Side-chain edits to a minibinder against a bacterial DUF7660 domain-containing protein

The starting design was a 94-residue minibinder that lay with its first two helices against a bacterial DUF7660 domain-containing protein. All structures and outcomes described here were computed, so they are plausible predictions that no experiment has checked.

Target sequence: MNLQDQIGEIDSKERLADLVAALLDDLVRNPQEWENVSLEGFLAAMEAWIRDMDGYYKNAGQPIPDMPTWRTLADILLAARVYE

Starting binder sequence: SREELWEELRRAAREAVRFVRREAGGEYHAALYPKILALSKAFGDGDAERYEEIAEELFDDMREAVEEGNPEAVEELDEKRAEVRELIERIRAA

Backbone model:
Amino acid sequence: MNLQDQIGEIDSKERLADLVAALLDDLVRNPQEWENVSLEGFLAAMEAWIRDMDGYYKNAGQPIPDMPTWRTLADILLAARVYE
Amino acid sequence: SREELWEELRRAAREAVRFVRREAGGEYHAALYPKILALSKAFGDGDAERYEEIAEELFDDMREAVEEGNPEAVEELDEKRAEVRELIERIRAA
């Protein structure tokens, strides 16, 4: 099971914290799967995703988040690994 | 080397994805995220067959987005697609 498959279960701050810990482990173990391995690159990717993310939710048939949820935050963190 | 070809492919694919963001807009680009993620996974695994399958689906989606956003850019996207296909072919032959 990869990190993306876990996203539907992120419904609490505790589960979000567990995801962040898993992201750290994944960066250490699988850096070749990440496009954005520097802090600067990761933050730039977060910004781009936040500006663009409505398209992701629209395409998935999901409500566009008006208020962030724990899942919204998880989506941002996961996308920032690869988004450009 | 095979490693150098993979890195060249990574760069070519990323340039194509960035091109689509410019020509079709950020919301269309974000809609492609699941396939972009899958492509990065296949790259990390060194799985050329899986990479090729995902890339073909991704370029089909990207072509549709560019046609809707800036149809004049479709020819340039097709050129980028041809470059990606060539690199995949070289990796699979190596």

Helix 1 of the binder offered a row of arginines to acidic target residues: Arg10 and Arg14 paired with Glu35, Arg18 with Glu84, and Arg21 with Asp52. Helix 2 covered a more hydrophobic surface. Its His29 lay against target Tyr83 and Glu84, its Ala30 sat among target Trp49, Asp52 and Tyr83, and its Tyr33 spread across target Gln4, Trp49, Tyr56, Ala79 and Val82.

1. The first round made the edit A31S, on helix 2, and gave a better predicted binder. Alanine and serine both rested against target Asn59. A small hydroxyl group may suit that polar amide, although the contacts showed no clear cause for the gain. The Ser31 variant became the best design so far.

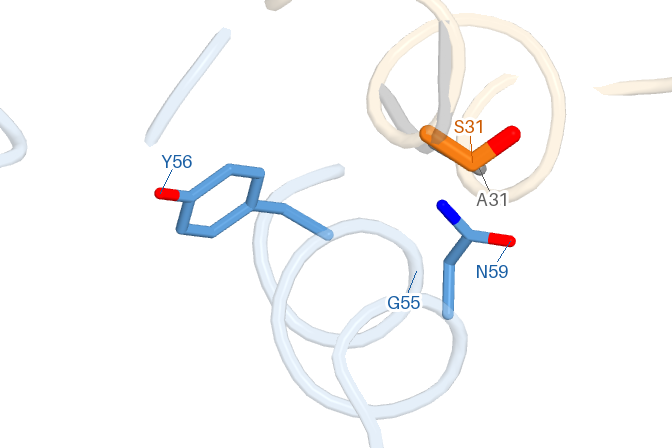
A31S beside target Gly55, Tyr56 and Asn59, with the old side chain in gray, the new one in orange and target residues in blue. The close-ups each come from a single predicted structure, whose polar contacts are dashed; the description keeps to bonds found in a majority of the models.

2. A30G, one position earlier, was predicted to weaken binding. Glycine preserved the backbone hydrogen bond to target Tyr83 but gave up alanine's packing against Trp49, Asp52 and Tyr83. Removing the methyl group probably left a gap, and glycine also tends to make a helix less stable. Ala30 stayed.

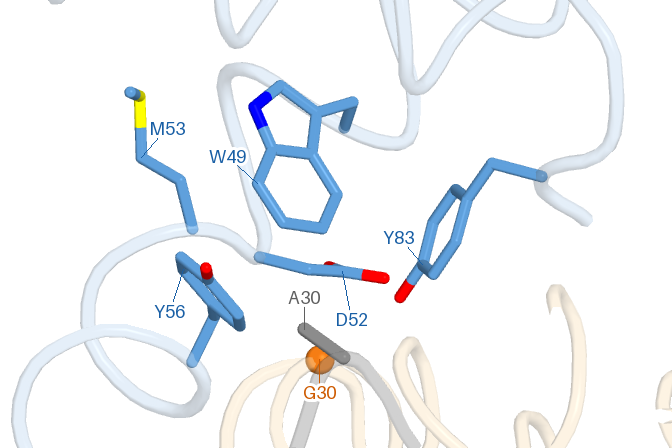
A30G among target Trp49, Asp52, Tyr56 and Tyr83.

3. With R10N, on helix 1, predicted binding was about unchanged. Arginine had formed a salt bridge with target Glu35 and a hydrogen bond to the backbone of Gln32, whereas asparagine simply hydrogen-bonded to Glu35. Binder Arg14 gained contacts with target Glu35 and Val82, which may have made up the difference. Arg10 was retained.

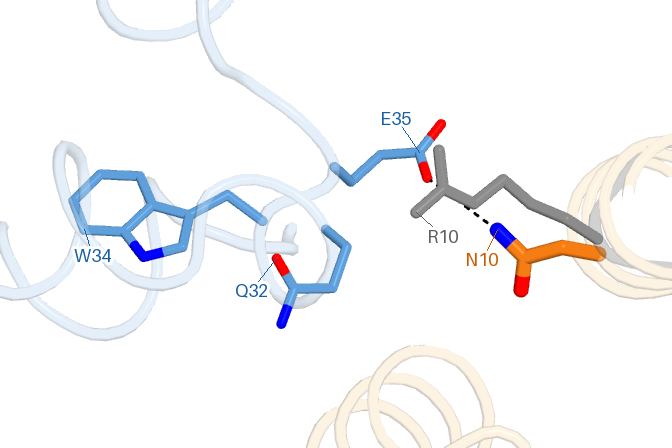
R10N near target Gln32, Trp34 and Glu35.

4. S40A made neither a better nor a poorer predicted binder. This helix 2 serine only grazed target Glu33, Glu35 and Val82, and alanine was just as loosely engaged. The hydroxyl seemed to contribute little in this design, and the edit was not carried forward.

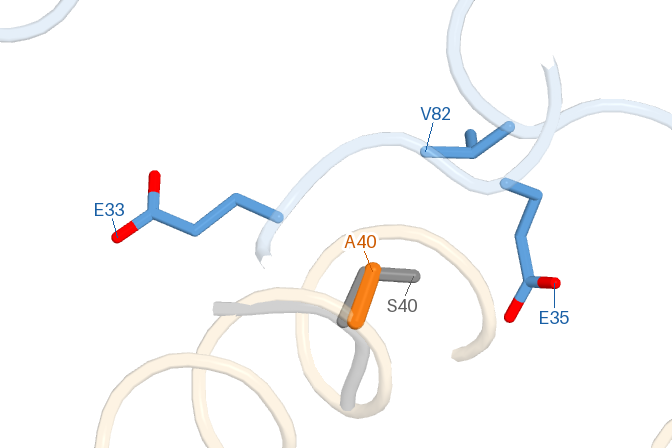
S40A with target Glu33, Glu35 and Val82.

5. A30D was predicted to weaken binding greatly. Alanine had fitted against target Trp49, Asp52 and Tyr83, but the aspartate variant could not be placed reliably on the target, so its contacts were unknown. A likely difficulty was burying a negative charge among aromatic rings and next to the acidic Asp52. The edit was dropped.

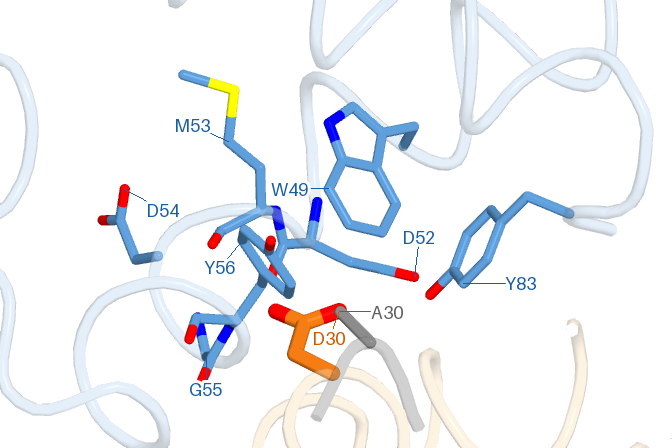
A30D laid onto the earlier design's pose, with target Trp49, Asp52, Tyr56 and Tyr83.

6. Y33I, on helix 2, left predicted binding much as it was. Isoleucine still touched target Trp49, Tyr56 and Ala79, but lacked tyrosine's reach to Val82 and its hydrogen bonds to Gln4, Arg81 and the backbone of Leu78. This suggested that covering the hydrophobic patch mattered more than the polar bonds around it. Tyr33 remained in place.

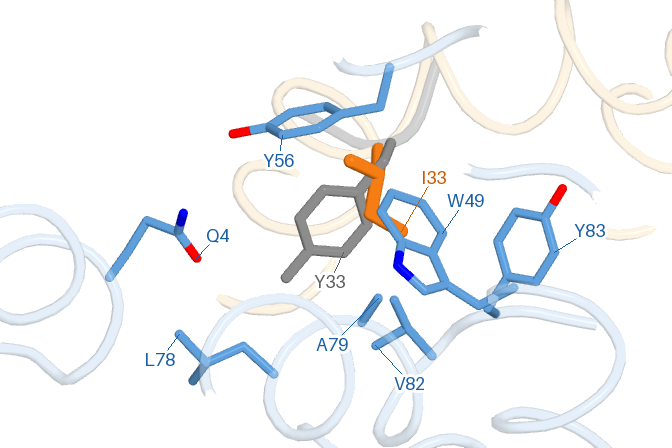
Y33I facing target Gln4, Trp49, Tyr56, Ala79 and Val82.

7. A30W produced a far poorer predicted binder. In place of alanine's close fit with target Trp49, Asp52 and Tyr83, there was no trustworthy bound arrangement to inspect. The indole ring was probably too large for a space that suited a methyl group, however well its chemistry matched the aromatic neighbours. Alanine was kept.

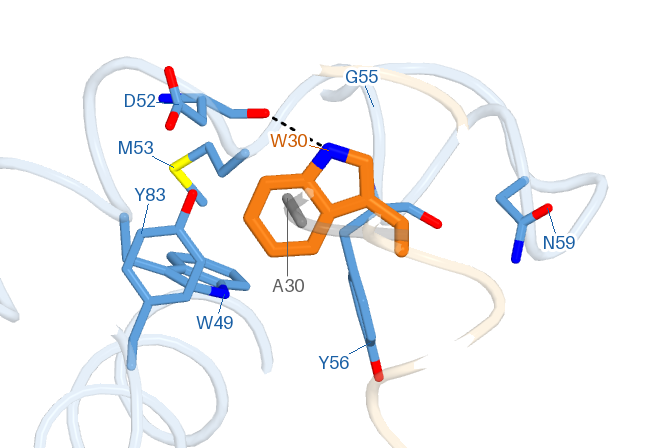
A30W with target Trp49, Asp52, Tyr56, Asn59 and Tyr83.

8. H29S, on helix 2, was predicted to strengthen binding greatly. Like histidine, serine touched target Tyr83 and hydrogen-bonded to it, but it no longer reached Glu84. Meanwhile binder Arg14 settled against target Glu35 and gained hydrogen bonds to Asn36 and the Tyr83 backbone. Removing the imidazole ring may have let the two helices seat more comfortably. This variant, carrying Ser29 and Ser31, became the best design so far.

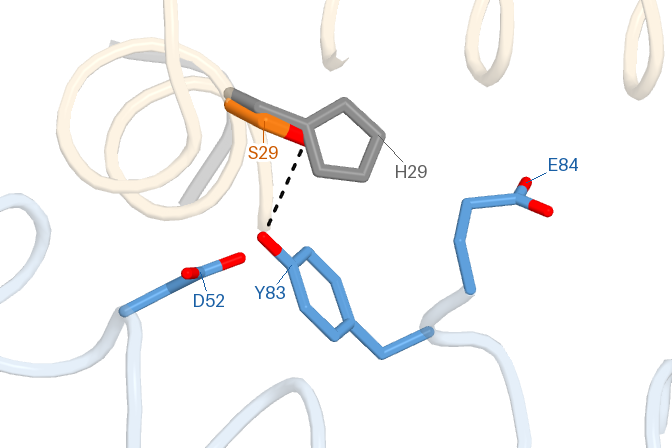
H29S beside target Asp52, Tyr83 and Glu84.

9. G44R, farther along helix 2, gave a much poorer predicted binder. Glycine had only brushed target Gln32 and Glu33, while arginine lay against Glu33 and formed a salt bridge with it. However, binder Arg14 lost its hydrogen bonds to target Asn36 and Tyr83. The long side chain may have shifted the binder, gaining a peripheral charge pair at the expense of more useful contacts. Gly44 stayed.

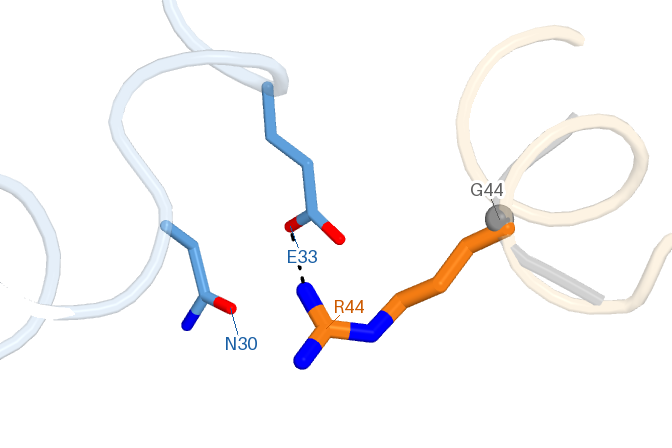
G44R near target Asn30 and Glu33, with the old binder laid onto the new pose.

10. S31R was predicted to weaken binding. In the best design so far, Ser31 both touched target Asn59 and hydrogen-bonded to it through the binder backbone. Arginine kept the touch without the bond, and binder Tyr33 lost its hold on target Gln4. The added bulk plausibly nudged helix 2 out of position, and serine was retained.

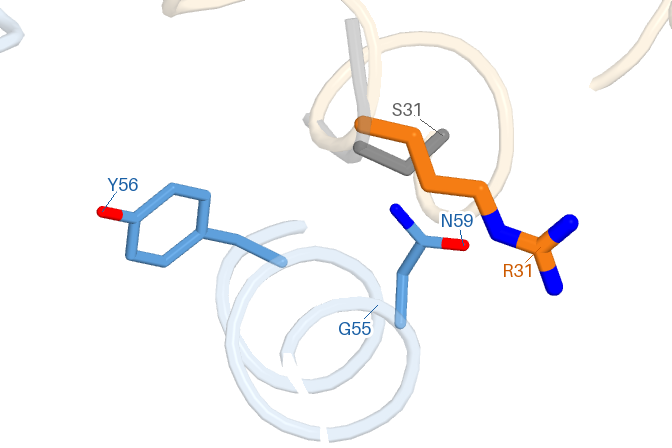
S31R next to target Gly55, Tyr56 and Asn59.

11. S31L, at the same position, made a far poorer predicted binder. Leucine also met target Asn59 without the backbone hydrogen bond. Binder Tyr33 again parted from target Gln4, and binder Gly26 lost its backbone bond to target Tyr83. A bulky, branched hydrophobe may be even harder to accommodate at this polar spot than a flexible arginine. The edit was discarded.

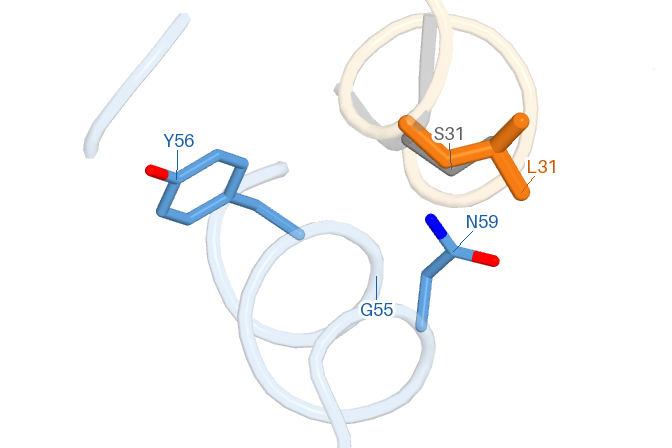
S31L next to target Gly55, Tyr56 and Asn59.

12. R21A, on helix 1, was predicted to weaken binding sharply. The salt bridge to target Asp52 disappeared, and alanine made no lasting contact of its own. Binder Arg14 and Ser29 also lost contacts with target Tyr83, suggesting that the charge pair helped steady the wider interface. Arg21 was kept.

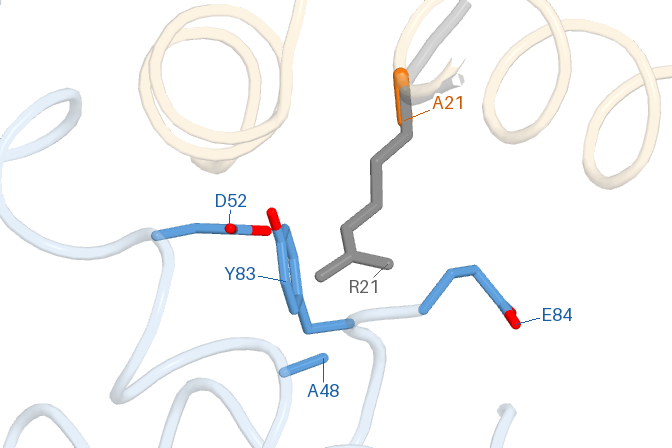
R21A with target Ala48, Asp52, Tyr83 and Glu84.

13. S29L yielded a better predicted binder. Leucine gave up serine's hydrogen bond to target Tyr83 but still lay against that residue, while binder Arg21 and Ser40 gained packing with target Ala48 and Val82, respectively. A nonpolar side chain probably suited the aromatic ring, and the bond that histidine and serine had shared appeared dispensable. Leu29 joined Ser31 in the best design so far.

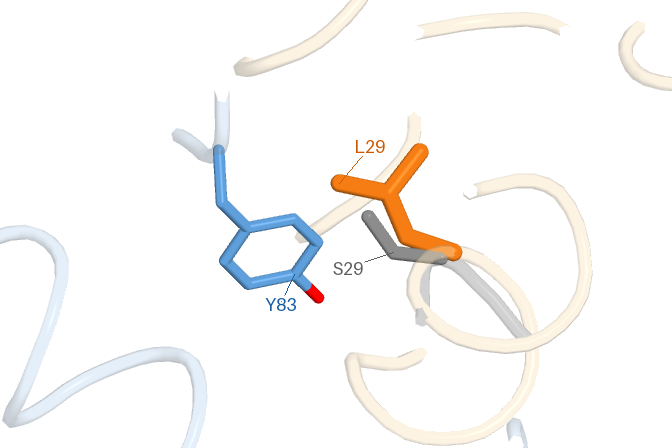
S29L beside target Tyr83.

14. After S31T, predicted binding was essentially level. Threonine stayed against target Asn59 without the backbone hydrogen bond, and binder Ala30 gained contact with target Tyr56. Since arginine and leucine had lost the same bond and fared worse, their size seemed a likelier problem than the missing bond alone. Ser31 was carried on.

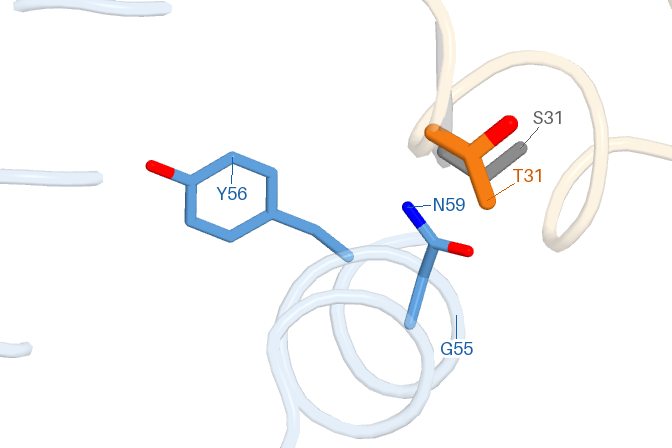
S31T next to target Gly55, Tyr56 and Asn59.

15. Y33M resulted in a poorer predicted binder. Methionine covered target Trp49, Tyr56, Ala79 and Val82 and reached Tyr83, but let go of Gln4. Hydrogen bonds from binder Arg14 and Ala30 to target Tyr83 also vanished. Isoleucine had done without Gln4 in an earlier design, so methionine's flexibility or its disturbance around Tyr83 was the more plausible cause. Tyrosine stayed.

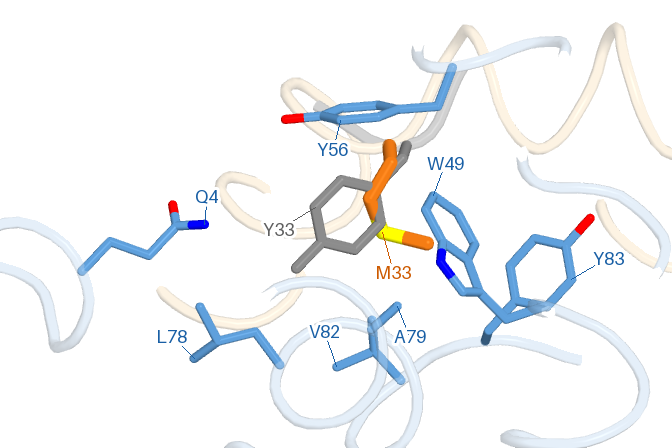
Y33M facing target Gln4, Trp49, Tyr56, Ala79, Val82 and Tyr83.

16. V17R, on helix 1, was predicted to strengthen binding. Valine had made no consistent contact with the target, whereas arginine formed salt bridges with Glu35 and Glu84 and lay along the latter. Its length and charge apparently suited the space between these acids, even though binder Arg10 lost its own salt bridge to target Glu35. Arg17 was added to the best design so far.

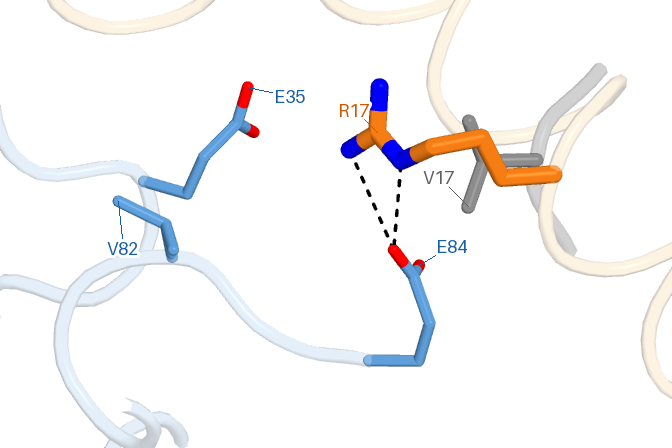
V17R with target Glu35, Val82 and Glu84.

17. A30V gave a much poorer predicted binder. Valine kept alanine's packing with target Trp49 and Asp52 and extended it to Gly55, Tyr56 and Tyr83. Yet the backbone hydrogen bonds from binder positions 26 and 30 to target Tyr83 were lost, as was that from Ser31 to target Asn59. The branched side chain probably wedged helix 2 away from the surface, and the edit was rejected.

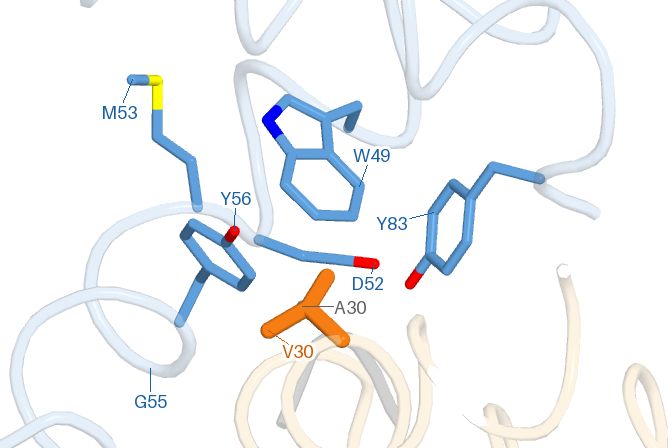
A30V among target Trp49, Asp52, Gly55, Tyr56 and Tyr83.

The best design overall came from round 16 and differed from the start by V17R, H29L and A31S. It was a far better predicted binder than the starting design, and its interface was modelled with confidence.

Final binder sequence: SREELWEELRRAAREARRFVRREAGGEYLASLYPKILALSKAFGDGDAERYEEIAEELFDDMREAVEEGNPEAVEELDEKRAEVRELIERIRAA

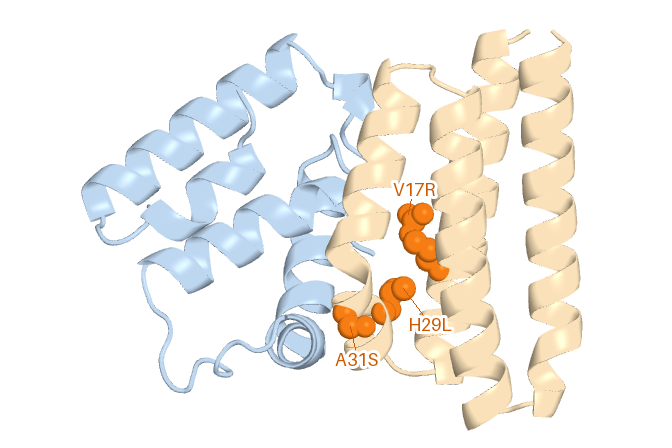
The whole final complex, with the target in pale blue, the binder in pale orange and the side chains that differ from the start as orange spheres.

Against this target, the predictions favored long, positively charged side chains on binder helix 1. Arg21 paired with target Asp52 and was costly to remove, while Arg14, Arg17 and Arg18 engaged the acidic patch formed by target Glu35 and Glu84. Binder position 10 was more forgiving and accepted asparagine.

On binder helix 2, the predictions favored a close fit. Position 30 called for alanine against target Trp49 and Asp52, since smaller, larger and acidic replacements all fared worse. Position 31 suited a small polar residue, serine or threonine, beside target Asn59. At position 29, leucine against target Tyr83 led serine, which in turn led histidine by a wide margin. Position 33 covered the hydrophobic patch with tyrosine or isoleucine, but did less well with methionine.

The predictions argued against bulk at binder positions 30 and 31 and against arginine at 44. Valine at 30 and arginine at 44 both added local contacts while hydrogen bonds elsewhere were lost, and both were far poorer predicted binders, so a new contact had to be weighed against its effect on the whole interface.